Target, a Bacillota protein of the sigma-70 region 4 subfamily (possibly a single domain): MTDDILYRRYLGGDEDSLSALMERHGDKLTLYLDGCLHDLHESEDLMIEVFAYLIAKQPRIRDGGFRAYLYRSARRPTASAPRCGNTTGRAAGLGSC

Starting minibinder, 64 residues: MSKEEKVAEAIAKFRRLMRRFAPRMARGKPEFFDEEISPEEMAEVLEKMFRILLKILLKKAEEQ

In silico complex, binder last:
Amino acid sequence: MTDDILYRRYLGGDEDSLSALMERHGDKLTLYLDGCLHDLHESEDLMIEVFAYLIAKQPRIRDGGFRAYLYRSARRPTASAPRCGNTTGRAAGLGSC
Amino acid sequence: MSKEEKVAEAIAKFRRLMRRFAPRMARGKPEFFDEEISPEEMAEVLEKMFRILLKILLKKAEEQ
Repeated sequence: MTDDILYRRYLGGDEDSLSALMERHGDKLTLYLDGCLHDLHESEDLMIEVFAYLIAKQPRIRDGGFRAYLYRSARRPTASAPRCGNTTGRAAGLGSC
Repeated sequence: MSKEEKVAEAIAKFRRLMRRFAPRMARGKPEFFDEEISPEEMAEVLEKMFRILLKILLKKAEEQ
């Protein structure tokens, strides 16, 4: 079952479909964020916060765009962690992030 | 043992989530998402998150 079908079912009241999306994407998104944040617990907490946002706002997501939406959401300034995509300094060589 | 570890893991993750949101709720209406949300609505979001976390982690234990 595609991500778009699962999300549409979730919006229709099927909470198990959101659980399936989080199970499918959660660990991968966490690892992606860990590559930027270098803090596995913070990365997991940010991943969980992204799914909490989906519950709270139920945003419209274009067909085929669910995964991209998750990764963009994790990089938004409204997340409680520093933006992954706007970090310019790396610990290697500069000592700032 | 693995099941007990997964339940403890879900509880620990939920406790961290609560610590992240508690200051937002204490300042008045949460602004996590651009729109006003009542404290009751935020509590429902967090409750649903806990159920989802627990479901995923228990399912992982069954798959082991």

The site is mostly helical. Target Met22, Ile48, Ala52, Ile55 and Ala56 form a nonpolar patch, with Tyr53 alongside and acidic residues, including Glu15, Glu23, Glu44, Asp45 and Glu49, around it. The binder presents two helices and their connecting loop.

All structures and outcomes here are computed from modelled interfaces, not measured. Every substitution is in the binder, and each step is built on and compared with the incumbent, the best design so far.

## Step 1: Positions 20 and 51

After Arg20→Leu + Arg51→Asn, does predicted binding go down? Yes, it does. Arg20, in the first helix, forms salt bridges with target Glu42 and Glu49, whereas leucine only rests against target Asp45 and Glu49. In the second helix, Asn51 loses arginine's bridge to target Glu15. Removing positive charge from this acidic rim probably hurts, though the two effects cannot be separated.

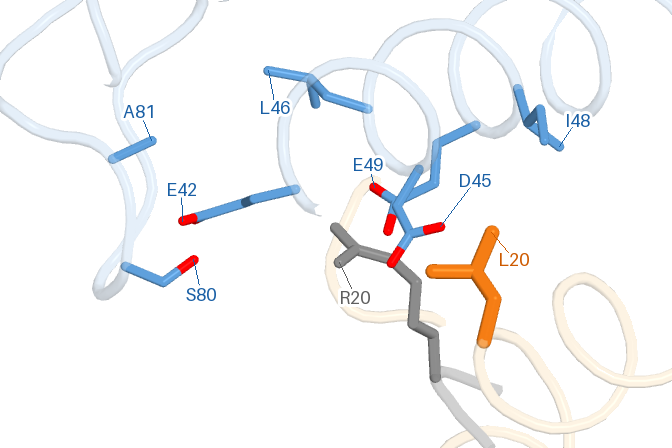
Arg20→Leu near target Glu42, Asp45 and Glu49, with the old side chain gray, the new one orange and target residues blue. In every panel, a dashed line is a polar contact in that particular model; the text counts only contacts that most of the models share.

## Step 2: Position 1

Is modelled binding lower or higher after Met1→Gln? Higher, and Gln1 is carried forward. Neither residue at this end of the chain holds a steady contact with the target, so the contacts do not explain the gain.

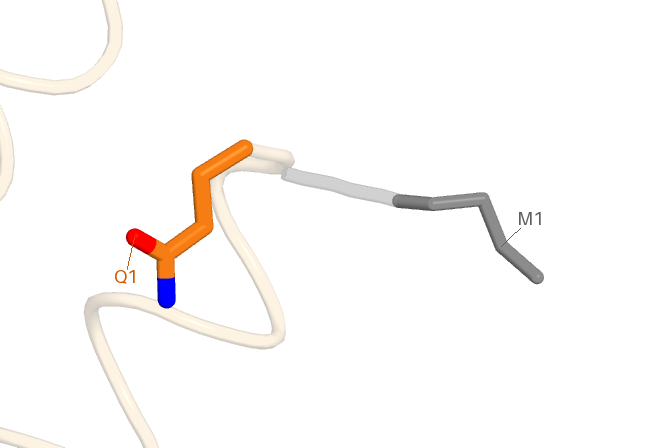
Met1→Gln, with no target residue close enough to draw.

## Step 3: Positions 31 and 53

True or false: Glu31→Arg + Leu53→His is predicted to favor binding. False; it is predicted to weaken it. In the loop, Arg31 only grazes target Thr78, where glutamate had no lasting contact. Leu53, in the second helix, packs against target Met22 and Ile48, but histidine just brushes Met22. A polar ring may suit that greasy patch poorly.

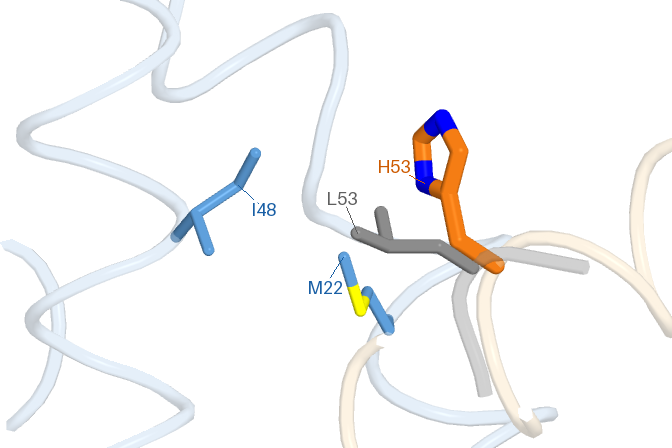
Leu53→His beside target Met22 and Ile48.

## Step 4: Positions 21, 24 and 35

Is Phe21→Met + Arg24→His + Glu35→Leu worth pursuing? Yes, it is expected to bind better, and all three are kept. The first-helix residues 21 and 24 both let go of target Glu49. In the loop, Glu35 gives up a hydrogen bond to target Tyr53 and a salt bridge to target Arg76, and leucine packs against target Tyr53 and Lys57. Binder Lys13 and Leu17 also gain packing. Nonpolar contact may outweigh the lost polar pairs, but no substitution can be credited alone.

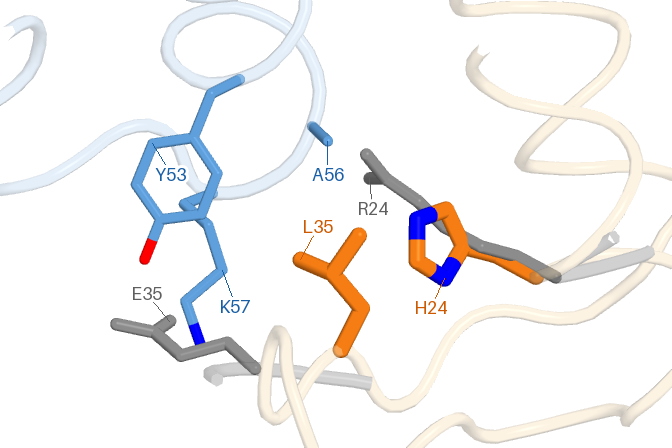
Glu35→Leu and Arg24→His, with target Tyr53, Ala56 and Lys57.

## Step 5: Position 16

Does Arg16→Asp reduce predicted affinity? Yes, sharply. Arg16, in the first helix, forms a salt bridge with target Asp45. Aspartate hardly reaches target His41, the binder shifts, and its Lys13 loses packing on target Glu44 and Ile48. Replacing a positive charge with a negative one beside these acids is the likely cause.

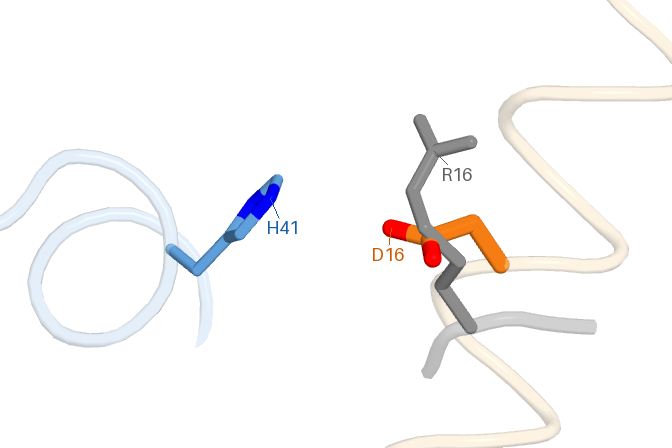
Arg16→Asp near target His41.

## Step 6: Position 31

With Glu31→Arg alone, does computed binding drop? No, it stays about level, and the incumbent stands. Neither side chain at this loop position engages the target steadily. This points to His53 as the liability in step 3, although the incumbent has changed since then.

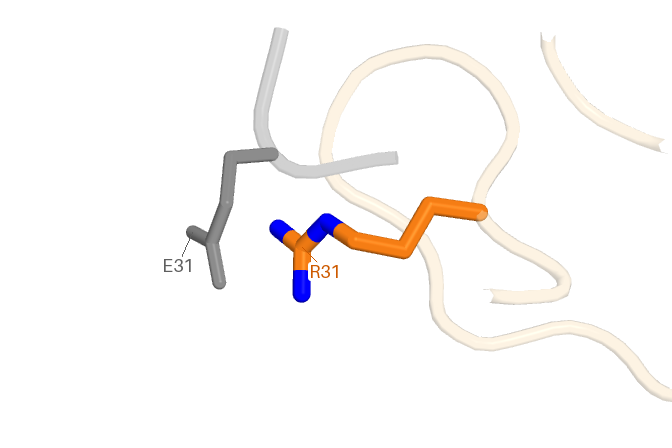
Glu31→Arg, with no target residue near enough to show.

## Step 7: Positions 45 and 50

Does Val45→Ile + Phe50→Ser lower or raise predicted binding? It lowers it greatly. Val45, in the second helix, sits against target Ala52, Ile55 and Ala56, and the larger isoleucine loses Ala52. Position 50 has no regular target contact either way, but phenylalanine may support the binder's own fold. Either substitution could be responsible.

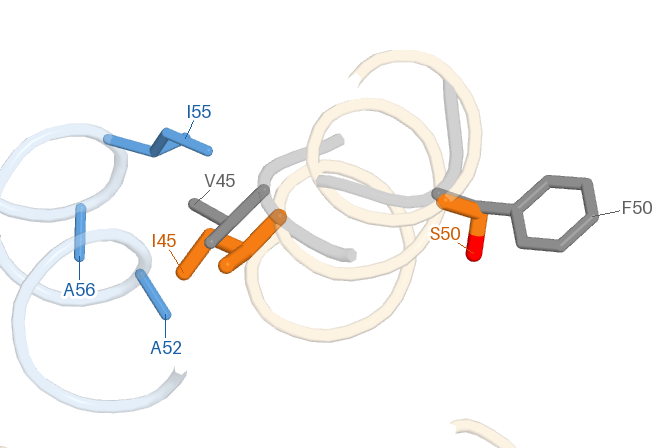
Val45→Ile and Phe50→Ser, with target Ala52, Ile55 and Ala56.

## Step 8: Positions 13, 16 and 51

True or false: Lys13→Arg + Arg16→Val + Arg51→His should help binding in the model. False; the predicted loss is large. Arg13, in the first helix, keeps lysine's bridge to target Glu44 and adds one to target Asp45. However, Val16 can only pack against Asp45, and His51 loses the bridge to target Glu15. As in step 1, removing two arginines from the acidic rim plausibly costs binding.

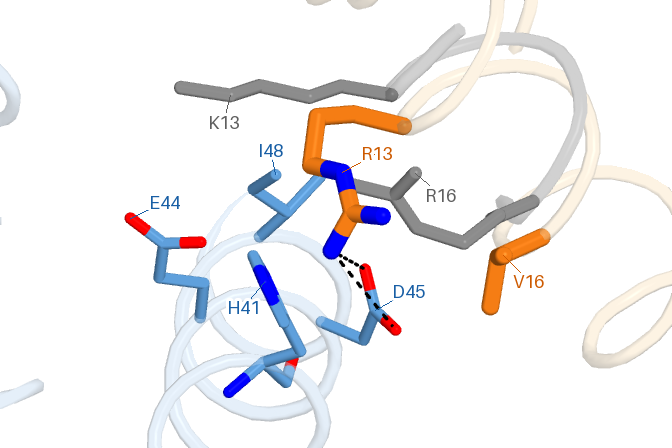
Lys13→Arg and Arg16→Val, with target His41, Glu44, Asp45 and Ile48.

## Step 9: Positions 32 and 53

Does Phe32→Val + Leu53→Tyr merit following up? No, modelled binding is much worse. Valine loses the loop phenylalanine's faint contact with target Arg76 and Pro77. Tyr53 keeps leucine's contact with target Ile48, adds target Met22 and hydrogen-bonds to target Glu44, but binder Leu17 comes away from target Ile48 and Ala52. The bulky ring may displace it, though Val32 could share the blame.

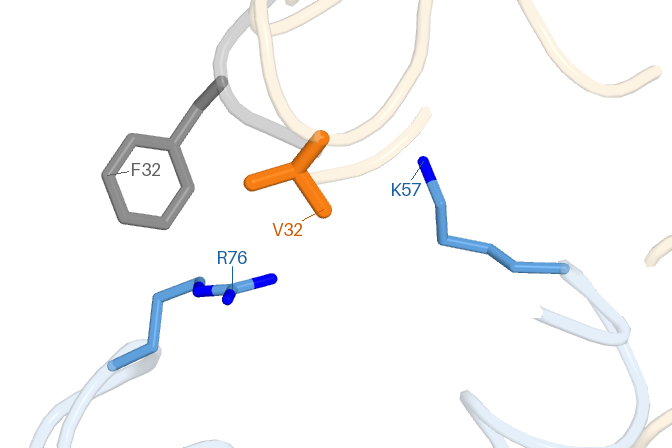
Phe32→Val, with target Lys57 and Arg76.

## Step 10: Position 49

Does Met49→Leu cut into the expected affinity? Yes, heavily. Met49, in the second helix, lies against target Met22, Ile48, Phe51, Ala52 and Ile55. Leucine keeps all but Met22, while binder Leu17 loses its packing. Methionine's long, flexible chain seems to fit here in a way that branched leucine cannot.

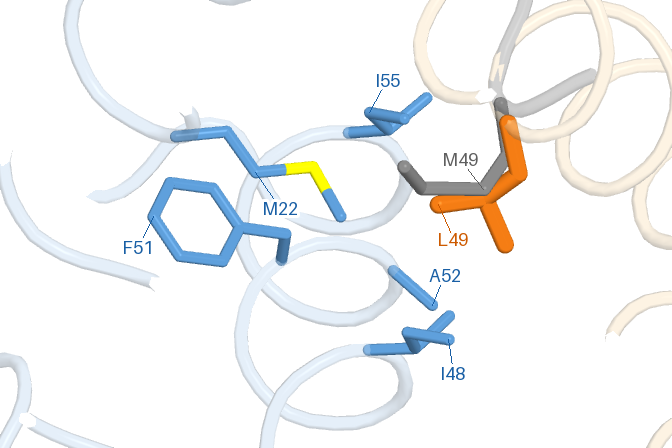
Met49→Leu among target Met22, Ile48, Phe51, Ala52 and Ile55.

## Step 11: Position 17

After Leu17→Val, does predicted binding fall? Yes, a long way. Leu17 reaches from the first helix to target Ile48, Glu49 and Ala52. Valine is shorter and less suited to helices, which may matter, but the model finds no reliable placement for this variant, so its contacts are unknown.

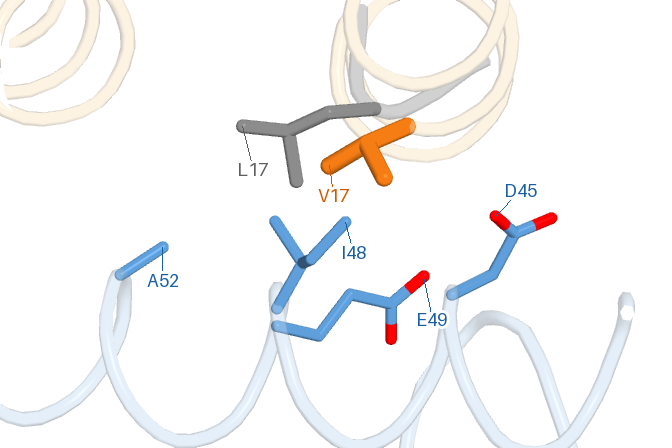
Leu17→Val, with target Asp45, Ile48, Glu49 and Ala52.

## Step 12: Positions 3, 24 and 29

Is computed binding weaker or stronger with Lys3→Glu + His24→Arg + Lys29→Glu? Much weaker. None of these first-helix and loop positions has a firm target contact before or after, with Arg24 merely skimming target Ser80. Binder Lys13 and Arg16 lose packing. The two new glutamates make the binder more negative, which may disfavor an acidic site.

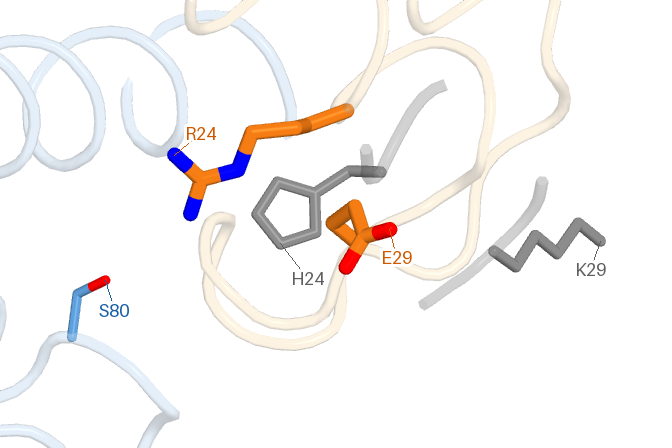
His24→Arg and Lys29→Glu, with target Ser80.

## Step 13: Position 63

True or false: Glu63→Lys improves predicted binding. False; it is essentially unchanged, and Glu63 stays. At the end of the second helix, glutamate lies near the like charge of target Glu23. Lysine removes that pairing but scarcely meets Glu23, so this position is probably too peripheral to matter much.

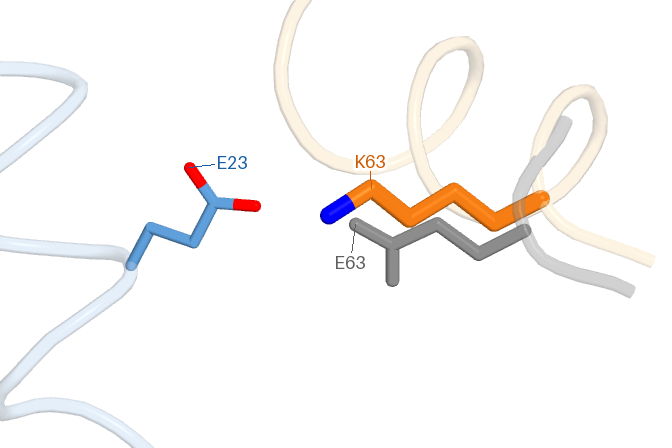
Glu63→Lys near target Glu23.

## Step 14: Position 45

Is Val45→Asn worth taking further? No, it is predicted to bind far worse. Valine's packing on target Ala52, Ile55 and Ala56 dwindles to light contact with the last two. The binder shifts, and its Lys48 leaves target Ile55. A polar amide likely finds too few hydrogen-bond partners on this patch.

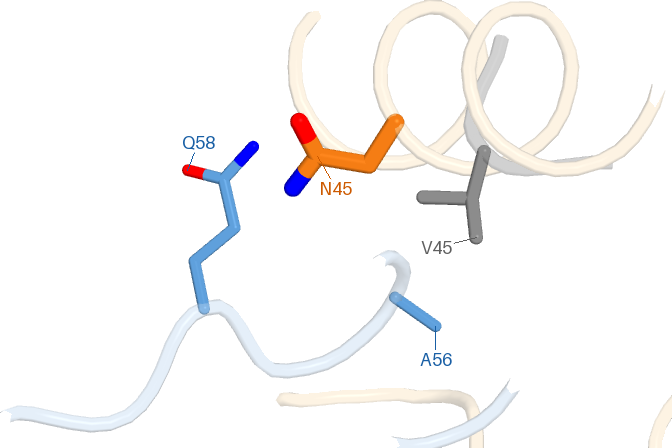
Val45→Asn, with target Ala56 and Gln58.

## Step 15: Position 13

Does Lys13→Ala reduce modelled affinity? Yes, by a wide margin. Lysine both forms a salt bridge with target Glu44 and packs against it and target Ile48. Alanine does neither, suggesting that length and charge are useful here.

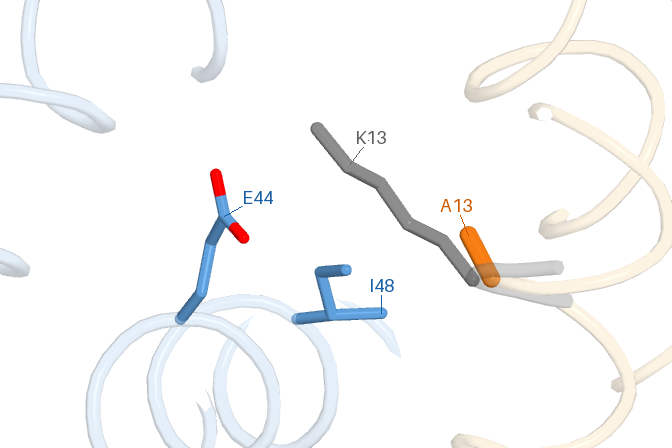
Lys13→Ala beside target Glu44 and Ile48.

## Step 16: Positions 31 and 56

Following Glu31→Arg + Ile56→Val, does expected binding go down? No, it goes up, and both substitutions join the incumbent. Arg31 still has no settled target contact. Val56, in the second helix, keeps isoleucine's packing on target Met22 and Glu23 and adds target Ser19, which binder Lys55 now also meets. Since Arg31 alone made no difference in step 6, valine probably drives the gain, perhaps by letting the helix sit closer.

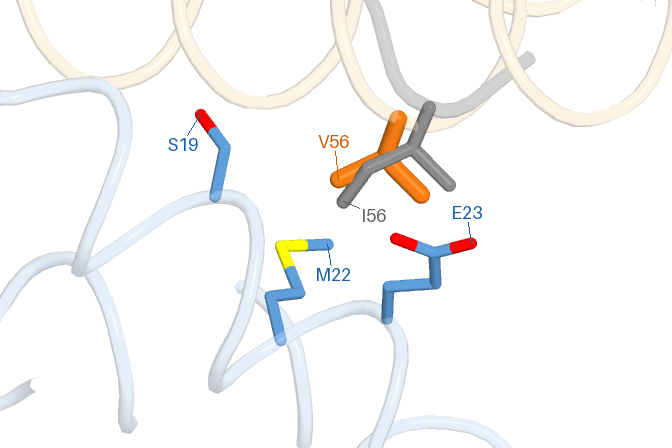
Ile56→Val against target Ser19, Met22 and Glu23.

## Step 17: Position 45

Is predicted binding lower or higher after Val45→Trp? Far lower. Tryptophan keeps valine's packing partners and adds a hydrogen bond to the backbone of target Ala52. Yet binder Phe32 loses target Glu49 and Ala52, and binder Phe33 loses target Thr78. The large ring may push the loop out of place.

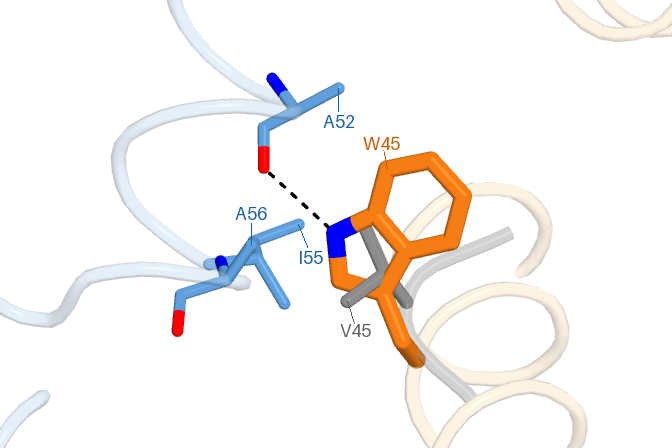
Val45→Trp against target Ala52, Ile55 and Ala56.

## Step 18: Position 30

True or false: Pro30→Leu favors binding in the model. True, and Leu30 is kept. Proline makes no sustained target contact, whereas leucine packs against target Glu49. The binder repositions: its Arg20 gains bridges to target Glu44 and Asp45, while its Lys13 and Arg16 lose packing. Removing proline's backbone constraint may help the loop settle.

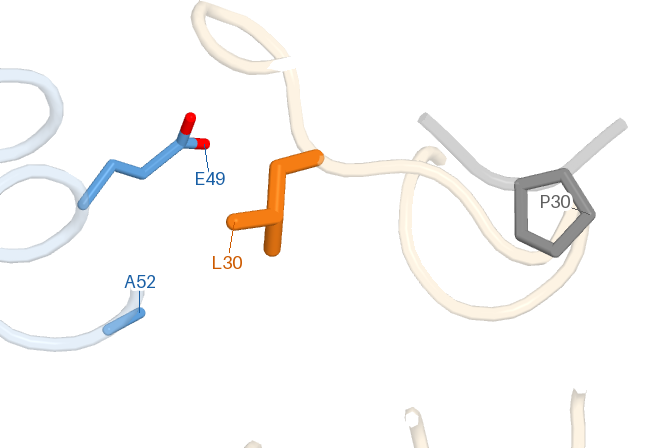
Pro30→Leu, with target Glu49 and Ala52.

## What the predictions favor

The best design carries Met1→Gln + Phe21→Met + Arg24→His + Pro30→Leu + Glu31→Arg + Glu35→Leu + Ile56→Val. It is predicted to bind far better than the start, with a confidently modelled interface.

Final sequence: QSKEEKVAEAIAKFRRLMRRMAPHMARGKLRFFDLEISPEEMAEVLEKMFRILLKVLLKKAEEQ

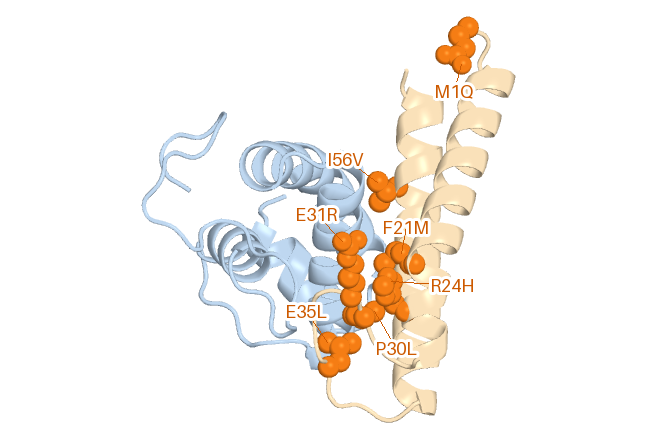
The final complex, with the target pale blue, the binder pale orange and side chains that differ from the start as orange spheres.

On the target's nonpolar patch, the predictions favor closely fitted aliphatic side chains: binder Leu17, Val45, Met49, Leu53 and Val56. Even the modest changes at 17 and 49 fare badly, as does every variant with a polar or larger residue at 45 or 53.

Around the acidic rim, they favor long, positive side chains. Binder Lys13 and Arg20 pair with target Glu44, Arg20 also with Asp45, and Arg51 with Glu15. Binder Lys55, Lys59 and Lys60 meet target Asp16, Glu23 and Asp27, though these three are untested. Arg16 appears worth keeping despite having no steady contact in the final model.

In the loop, the favored design is largely nonpolar. Binder Leu30, Phe32, Phe33 and Leu35 together cover target Leu46, Glu49, Val50 and Tyr53, while Arg31 ends up bridging target Glu42 and Asp45. The predictions argue against stripping positive charge from the rim, putting an acid at binder position 16, or adding bulk that gains one contact while unseating others.